# Side-chain preferences at an antibody interface with a HicA-family toxin

A tyrosine on a strand of the target, approached by four antibody loops, was the most distinctive residue of this site. The target was a HicA-family addiction module toxin from Cyanophyceae, possibly a single domain of it, and the binder was an antibody Fv. All structures and binding effects described here were computed, and none was measured.

Target sequence: MPKLPRISGSEAVKALGRMGFYLDRQTGSHAVLKKPLVNESEEPCGEVVCVVPLHRELKTGTLAGVLKQAQVNPEEFISNL

Starting Fv: VH: QVQLQESGPGLVKPSETLSLTCTVSGFSIKRYWLHWVRQAPGKGLEWLGVILSNGITKYNTPFTSRLTISVDTSKNQFSLKLSSVTAADTAVYYCARSKSMDSFHWGQGTLVTVSS VL: EIVLTQSPDFQSVTPKEKVTITCRASQSLLADLHWYQQKPDQSPKLLIKHDSTLASGIPSRFSGSGSGTDFTLTINSLEAEDAATYYCQQMSIFPYTFGQGTKLEIK

This is the structural model for those sequences.
């Protein structure tokens, strides 16, 4: 796990958006994001769901949890900030 | 080179189904989101809907009962069907692609007139 | 649904003047905002992506700024070729929407 930056929830949502997620809904202070999945035969196989707290600054442990839920490579995520 | 080209009848009678095809080249449609947008003469841009890379569709609210977007990966094409058309559906129709929530790459547009 | 309200709807401008077009969202955007230029009988052309990033091949006189609900497209020294209609676009949440458009004409 690379060293994660301290970023806002909004910045995390935008970075995930560049990685194939769309915003499904905002519930209070959290954003629910989804990414369409396809299998190795390029057939649909559901969606990944993650929830991003919309804080002005996410603790790095919180961001790490979001990236794990999103099934996103942390180095790729950092390159999309 | 990425290209999208709309095709279909330019004239459709009221109450019939408007059917358009977007033929694409320079990319695999399986990996992109595929949109339809229209523009009535002298008016602004109106987003109609999208088919996501996993086949999920999202339609703009006024069109949920009349609009179908589908994809034919073997022909590198996706299509729009809009049923029960009226003169209000007269517009230039654009297909477009995006990579998730990124900006659009637009087709050339095709005018469809709904008239008796 | 997110409504994007542009201002002004129409402006007649003198070449070399600075032009400012605003786009106000009815709620805060959690995704980047895009700007398009459209000339008569043409498809929209991407000008600014991701709020402020100039699209490839677009002259540096164009710039974008803003966040949340308030966004601005600026043309620092208007050229005759900039006569067109300009649209902002949100892709924060379905349905995706465009502003109503701002038409610029050369005086």
């Amino acid at each position: 796990m690379p060293k994660l930056p301290r970023i806002s929830g909004s910045e995390a949502v935008k970075a995930l958006g560049r990685m194939g997620f769309y915003l499904d809904r905002q519930t209070g202070s959290h954003a629910v994001l989804k990414k369409p999945l396809v299998n190795e035969s390029e057939e649909p196989c559901g969606e990944v769901v993650c929830v991003v707290p919309l804080h002005r600054e996410l603790k790095t442990g919180t961001l790490a949890g979001v990236l794990k839920q999103a099934q996103v490579n942390p180095e790729e995520f950092i390159s999309n900030l | 080179q990425v290209q999208l080209q709309e095709s279909g009848p330019g004239l459709v009678k009221p109450s019939e189904t408007l059917s358009l095809t977007c033929t694409v080249s320079g990319f695999s449609i399986k990996r992109y989101w595929l949109h339809w947008v229209r523009q009535a003469p002298g008016k602004g841009l109106e987003w109609l809907g999208v088919i996501l890379s996993n086949g999920i569709t999202k339609y703009n609210t006024p069109f949920t009962s009349r609009l179908t977007i589908s994809v034919d990966t073997s022909k590198n094409q996706f299509s729009l069907k809009l049923s029960s058309v009226t003169a209000a559906d007269t517009a230039v129709y654009y297909c477009a692609r995006s990579k998730s929530m990124d900006s659009f790459h637009w087709g050339q547009g095709t005018l469809v007139t709904v008239s008796s | 649904e997110i409504v994007l309200t542009q201002s002004p709807d129409f402006q007649s401008v003198t070449p070399k003047e600075k032009v400012t077009i605003t786009c106000r969202a009815s709620q805060s955007l959690l995704a980047d905002l895009h700007w398009y230029q459209q000339k008569p009988d043409q498809s929209p052309k991407l000008l600014i992506k991701h709020d402020s990033t100039l699209a490839s091949g677009i002259p540096s006189r164009f710039s974008g700024s803003g966040s949340g609900t308030d966004f601005t497209l600026t043309i620092n020294s208007l050229e005759a070729e900039d006569a067109a209609t300009y649209y902002c676009q949100q892709m924060s949440i379905f349905p995706y929407t465009f502003g109503q458009g701002t038409k610029l004409e050369i005086k």

Numbering runs sequentially along each chain instead of following an antibody scheme. Binder residues carry the prefix VH or VL, and unprefixed residues belong to the target. The tyrosine, Tyr22, initially met VH Trp33, VH Leu52, VH Met101 and VL Phe94. Each mutant was compared with the parent sequence, meaning the best design at that point.

## The strands bearing Tyr22 and Leu23

VL S92D replaced a CDR-L3 serine that only grazed Leu23. Under this replacement, predicted affinity hardly moved. The aspartate was equally peripheral, which probably explained why its charge mattered little.

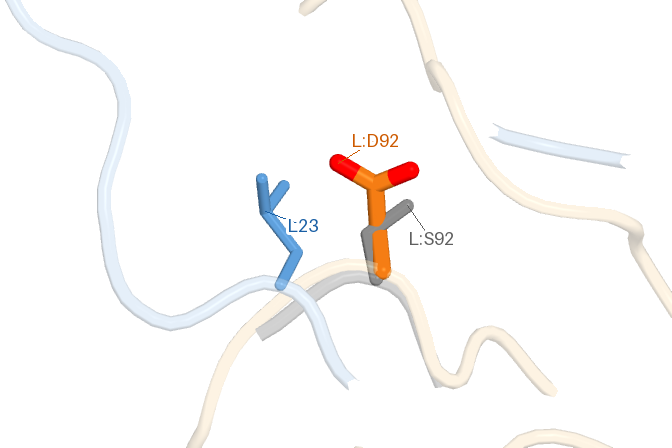
VL S92D beside target Leu23, with the old side chain gray, the new one orange and the target blue. These views use one predicted model apiece and draw its polar contacts as dashes; some don't hold up in repeat predictions, and the text doesn't count them.

VH W33L removed a CDR-H1 tryptophan that lay against Tyr22 and Pro36. Its computed effect on binding was a probable wash. The leucine held no steady contact, but VH Lys58 formed a salt bridge with Asp24 that may have offset the loss.

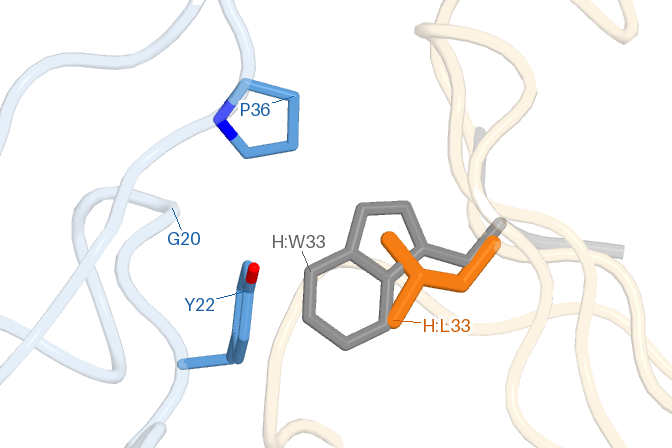
VH W33L with target Gly20, Tyr22 and Pro36.

VL L30E altered a CDR-L1 leucine that rested on Leu23 and Leu54. With the parent sequence as the baseline, it lowered predicted affinity. The glutamate retained only Leu54, suggesting that a carboxylate was poorly suited to this hydrophobic patch.

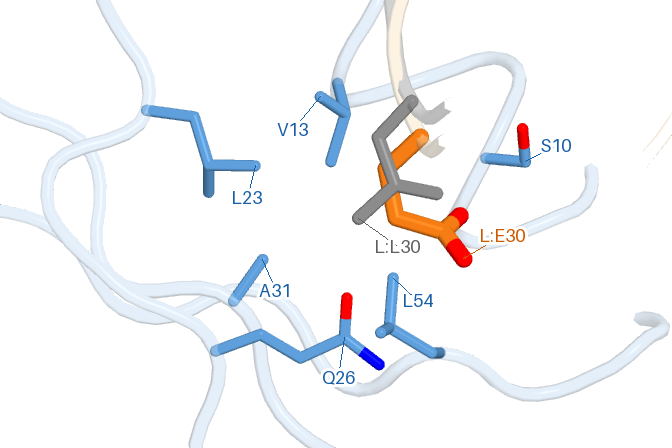
VL L30E among target residues including Leu23 and Leu54.

## The surface from Gly17 to Gln26

VH S100G removed the side chain of a CDR-H3 serine that touched Gly20 and hydrogen-bonded to the backbone of Gly17. In modelled binding, this mutant outperformed the parent sequence, and it was carried forward. The glycine made little contact itself, but VH Met101 gained a backbone-to-backbone hydrogen bond with Gly17 and contact with Phe21, while VL His50 reached Arg18. The smaller residue apparently let the loop settle closer.

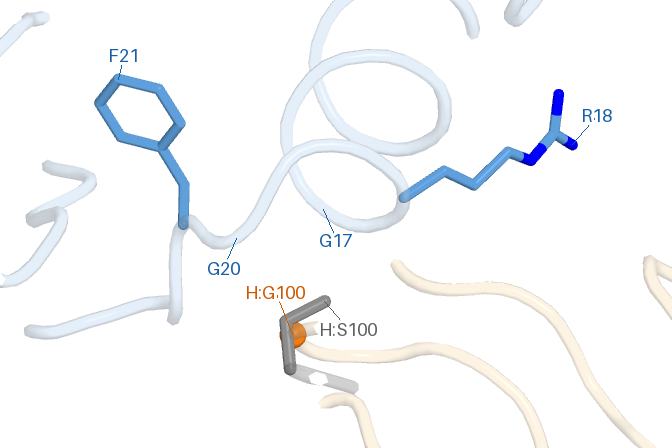
VH S100G with target Gly17, Arg18, Gly20 and Phe21.

VL I93F exchanged a CDR-L3 isoleucine in contact with Leu23. Once it was made, the predicted interaction was strengthened, and this mutant became the parent sequence. The phenylalanine kept Leu23 and extended to Arg25 and Gln26, and VH Met101 also met Leu23. The broader ring probably covered more of the strand.

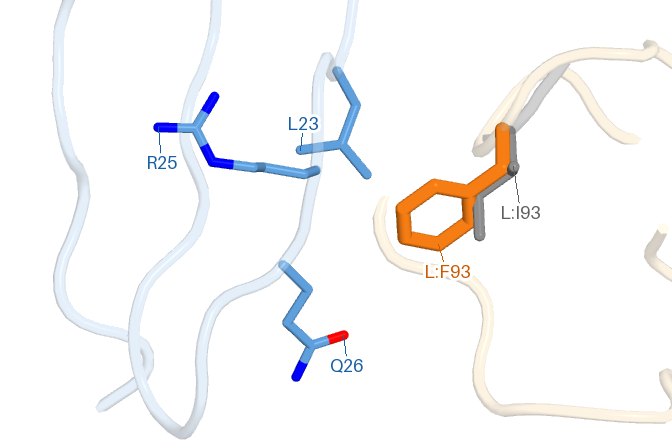
VL I93F with target Leu23, Arg25 and Gln26.

## The VH face at Pro36

VH N54D changed a CDR-H2 asparagine lying against Pro36 and Pro44. It made predicted binding essentially no different. The aspartate kept Pro36 and sat near the similarly charged Glu47, seemingly at little net cost.

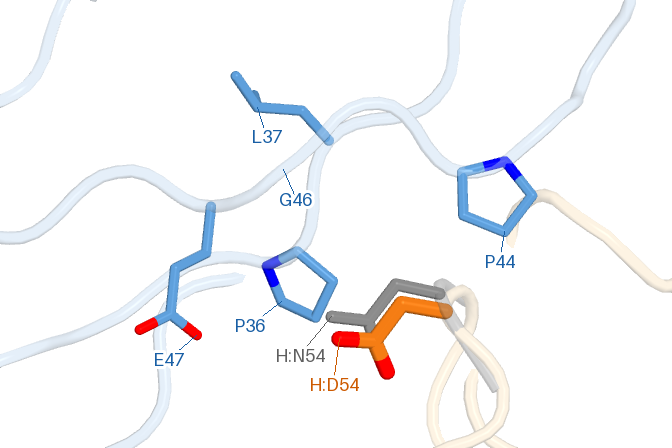
VH N54D near target Pro36, Pro44 and Glu47.

VH W33F replaced the CDR-H1 tryptophan, which in this background touched Phe21 and Tyr22. Under this replacement, computed affinity moved upward, and the phenylalanine was retained. Its ring lay on Tyr22 and Pro36. VH Met101 added a backbone hydrogen bond with Phe21, VH Arg31 reached Glu42, and VH Lys99 reached Met19. A smaller aromatic ring may have eased the approach of neighbouring residues while keeping the packing that leucine had lost.

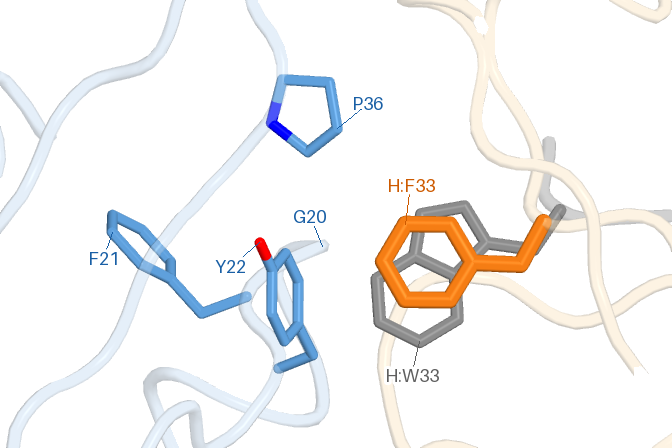
VH W33F with target Gly20, Phe21, Tyr22 and Pro36.

## The CDR3 loops of VL and VH

VL S92N replaced the serine at the fringe of Leu23. The prediction for binding was a probable draw. The asparagine made fuller contact with Leu23, and VL Phe93 gained contacts with Asp24 and Arg25, while VH Arg31 lost its packing against Glu42. The added contacts brought no evident benefit.

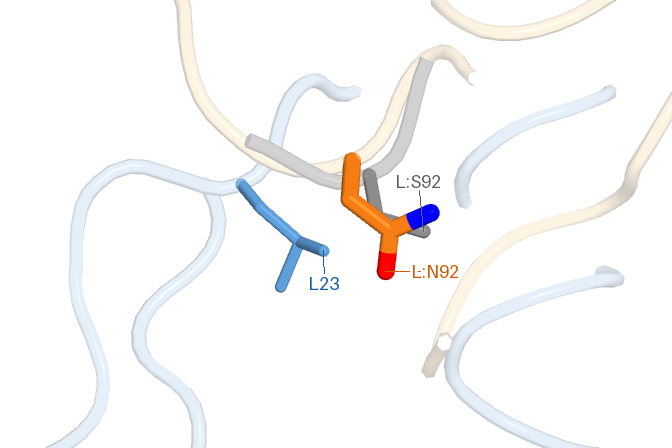
VL S92N beside target Leu23.

VH K99T shortened a CDR-H3 lysine that leaned on Met19. Relative to the parent sequence, it kept predicted affinity at baseline. The threonine only skimmed Gly17 through Gly20, and VH Arg31 again lost its packing with Glu42, so neither lost contact appeared essential.

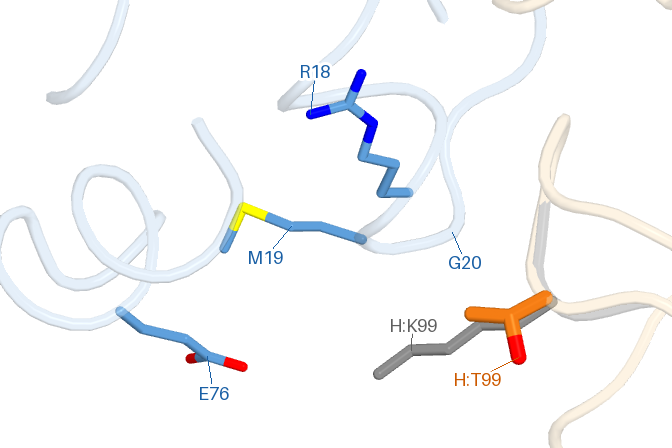
VH K99T with target Arg18, Met19, Gly20 and Glu76.

VL Y96R replaced a CDR-L3 tyrosine in marginal contact with Tyr22. The mutant's modelled binding paralleled that of the parent sequence. The arginine remained marginal too. VH Lys58 gained contact with Tyr22, perhaps balancing packing lost between VL Phe93 and Gln26 and between VH Arg31 and Glu42.

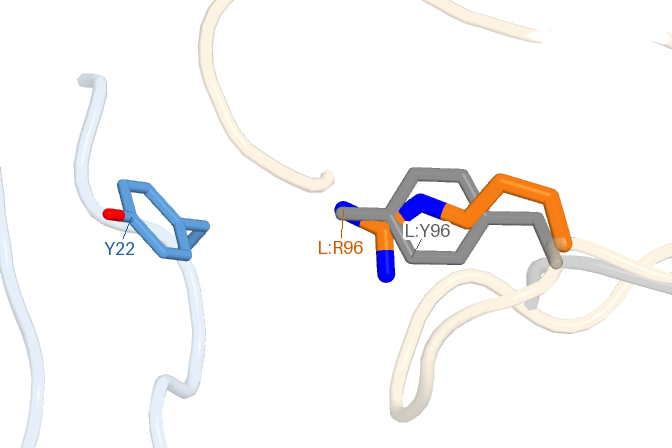
VL Y96R beside target Tyr22.

## The Pro44 loop and the basic helix

VH N54M exchanged the CDR-H2 asparagine, then touching Pro36. With the methionine in place, the predicted interaction was preserved. Contact shifted to Pro44, and VH Ile56 met Glu47, suggesting that this edge accepted varied chemistry.

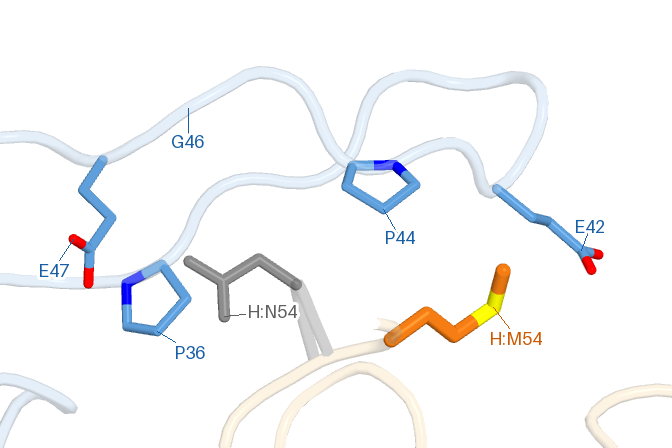
VH N54M near target Pro36, Pro44 and Glu47.

VL D32W replaced a CDR-L1 aspartate that lay against Lys14 and formed a salt bridge with Arg18. It made predicted binding far weaker. The tryptophan touched both basic residues but could not pair with their charges. Despite new contacts elsewhere, the hydrogen bonds from VH Met101 to Phe21 and from VH Ser28 to Glu42 disappeared. Lost charge and added bulk probably both contributed.

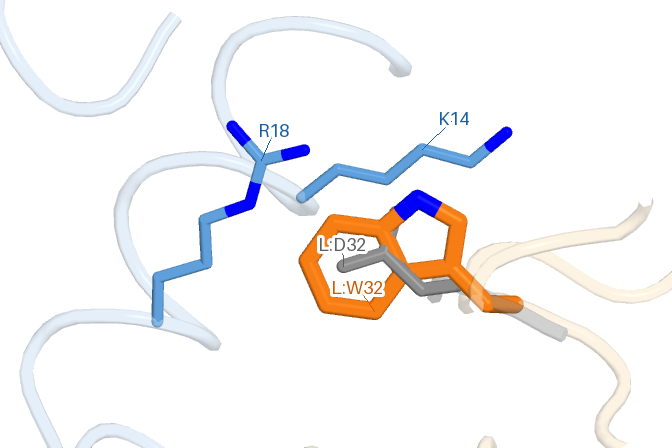
VL D32W with target Lys14 and Arg18.

## The backbone around Gly20

VH F33Y added a hydroxyl to the ring resting on Tyr22 and Pro36. Under this replacement, computed affinity stayed about level, and phenylalanine remained in the parent sequence. The tyrosine kept both contacts and hydrogen-bonded to the backbone of Gly20, a bond that may only have repaid the cost of taking the hydroxyl out of water.

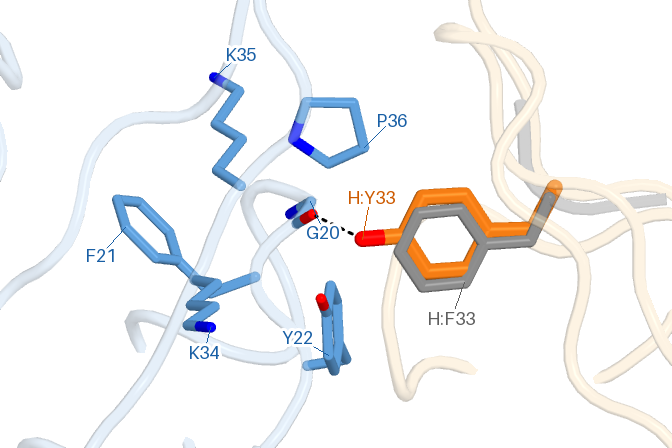
VH F33Y near target Gly20, Tyr22 and Pro36.

VH G100S restored serine where glycine lightly brushed Gly17, Gly20 and Phe21. The computed effect on binding was a probable impairment, and a large one. The serine hydrogen-bonded to the backbone of Gly20, Phe21 and Tyr22, but VH Met101 lost both of its backbone bonds and VH Lys99 left Met19. Even this small side chain seemed to obstruct a more valuable pairing of main chains.

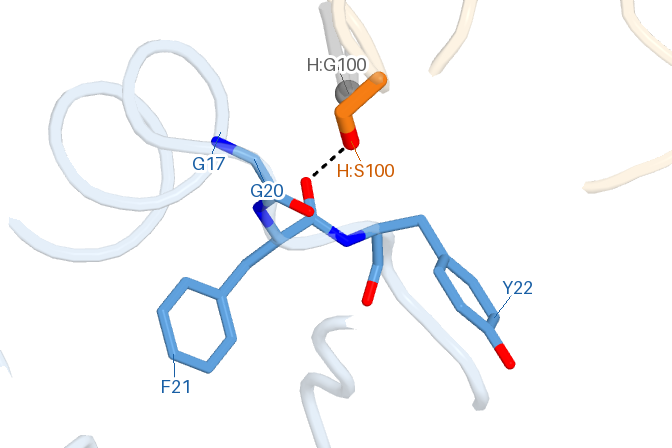
VH G100S with target Gly17, Gly20, Phe21 and Tyr22.

## The CDR-L1 face

VL L30Y placed an aromatic ring where leucine contacted Leu23 and Leu54. Against the parent sequence, it left predicted affinity near baseline. The tyrosine lay on Gln26 and Leu54 and made a backbone-mediated hydrogen bond with Ser10. Unlike glutamate, it presumably supplied enough nonpolar surface for this patch.

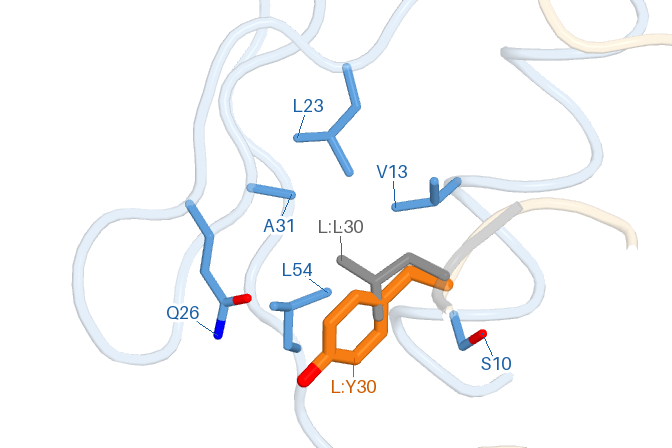
VL L30Y near target Ser10, Leu23, Gln26 and Leu54.

VL D32P removed the aspartate that touched Lys14 and paired with Arg18. In predicted binding, the mutant underperformed the parent sequence. The proline kept only Lys14, and VH Met101 lost its hydrogen bond and packing with Phe21. As with tryptophan, the missing salt bridge was a likely cause.

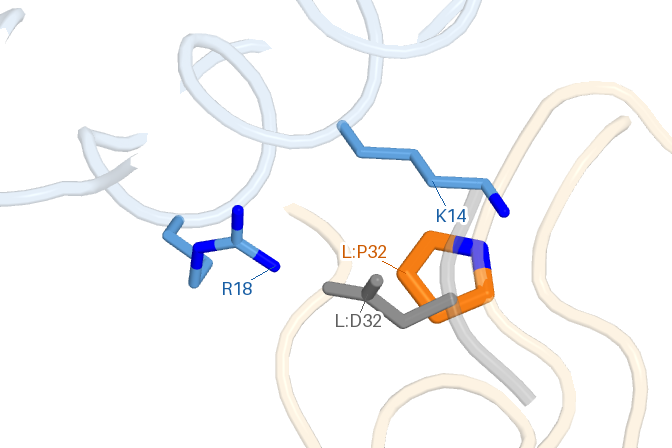
VL D32P with target Lys14 and Arg18.

## The interface as a whole

The best design combined VH W33F/S100G with VL I93F. Its predicted binding was far better than that of the starting Fv, and its interface was modelled with confidence.

Best Fv: VH: QVQLQESGPGLVKPSETLSLTCTVSGFSIKRYFLHWVRQAPGKGLEWLGVILSNGITKYNTPFTSRLTISVDTSKNQFSLKLSSVTAADTAVYYCARSKGMDSFHWGQGTLVTVSS VL: EIVLTQSPDFQSVTPKEKVTITCRASQSLLADLHWYQQKPDQSPKLLIKHDSTLASGIPSRFSGSGSGTDFTLTINSLEAEDAATYYCQQMSFFPYTFGQGTKLEIK

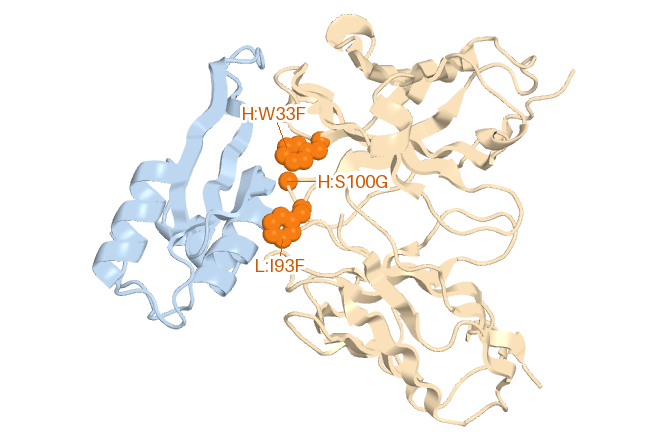
The whole final complex, with the target pale blue, the binder pale orange and side chains that differ from the start as orange spheres.

The predictions favored glycine at VH 100, apparently because it let the backbone of VH Met101 pair with Gly17 and Phe21. They also favored a single aromatic ring, phenylalanine or tyrosine, at VH 33 over Tyr22 and Pro36, and phenylalanine at VL 93 along Leu23 and Gln26. In CDR-L1 they preferred leucine or tyrosine at VL 30 against Leu54, and aspartate at VL 32 opposite Arg18. The salt bridge from VL Asp51 to Lys14 and the packing of VH Leu52 and VL Phe94 against Tyr22 persisted, although these positions were not varied.

VH 54, VH 99, VL 92 and VL 96 tolerated the replacements tried without predicted gain. The choices to avoid, according to the models, were serine at VH 100, a negative charge at VL 30 and loss of the carboxylate at VL 32.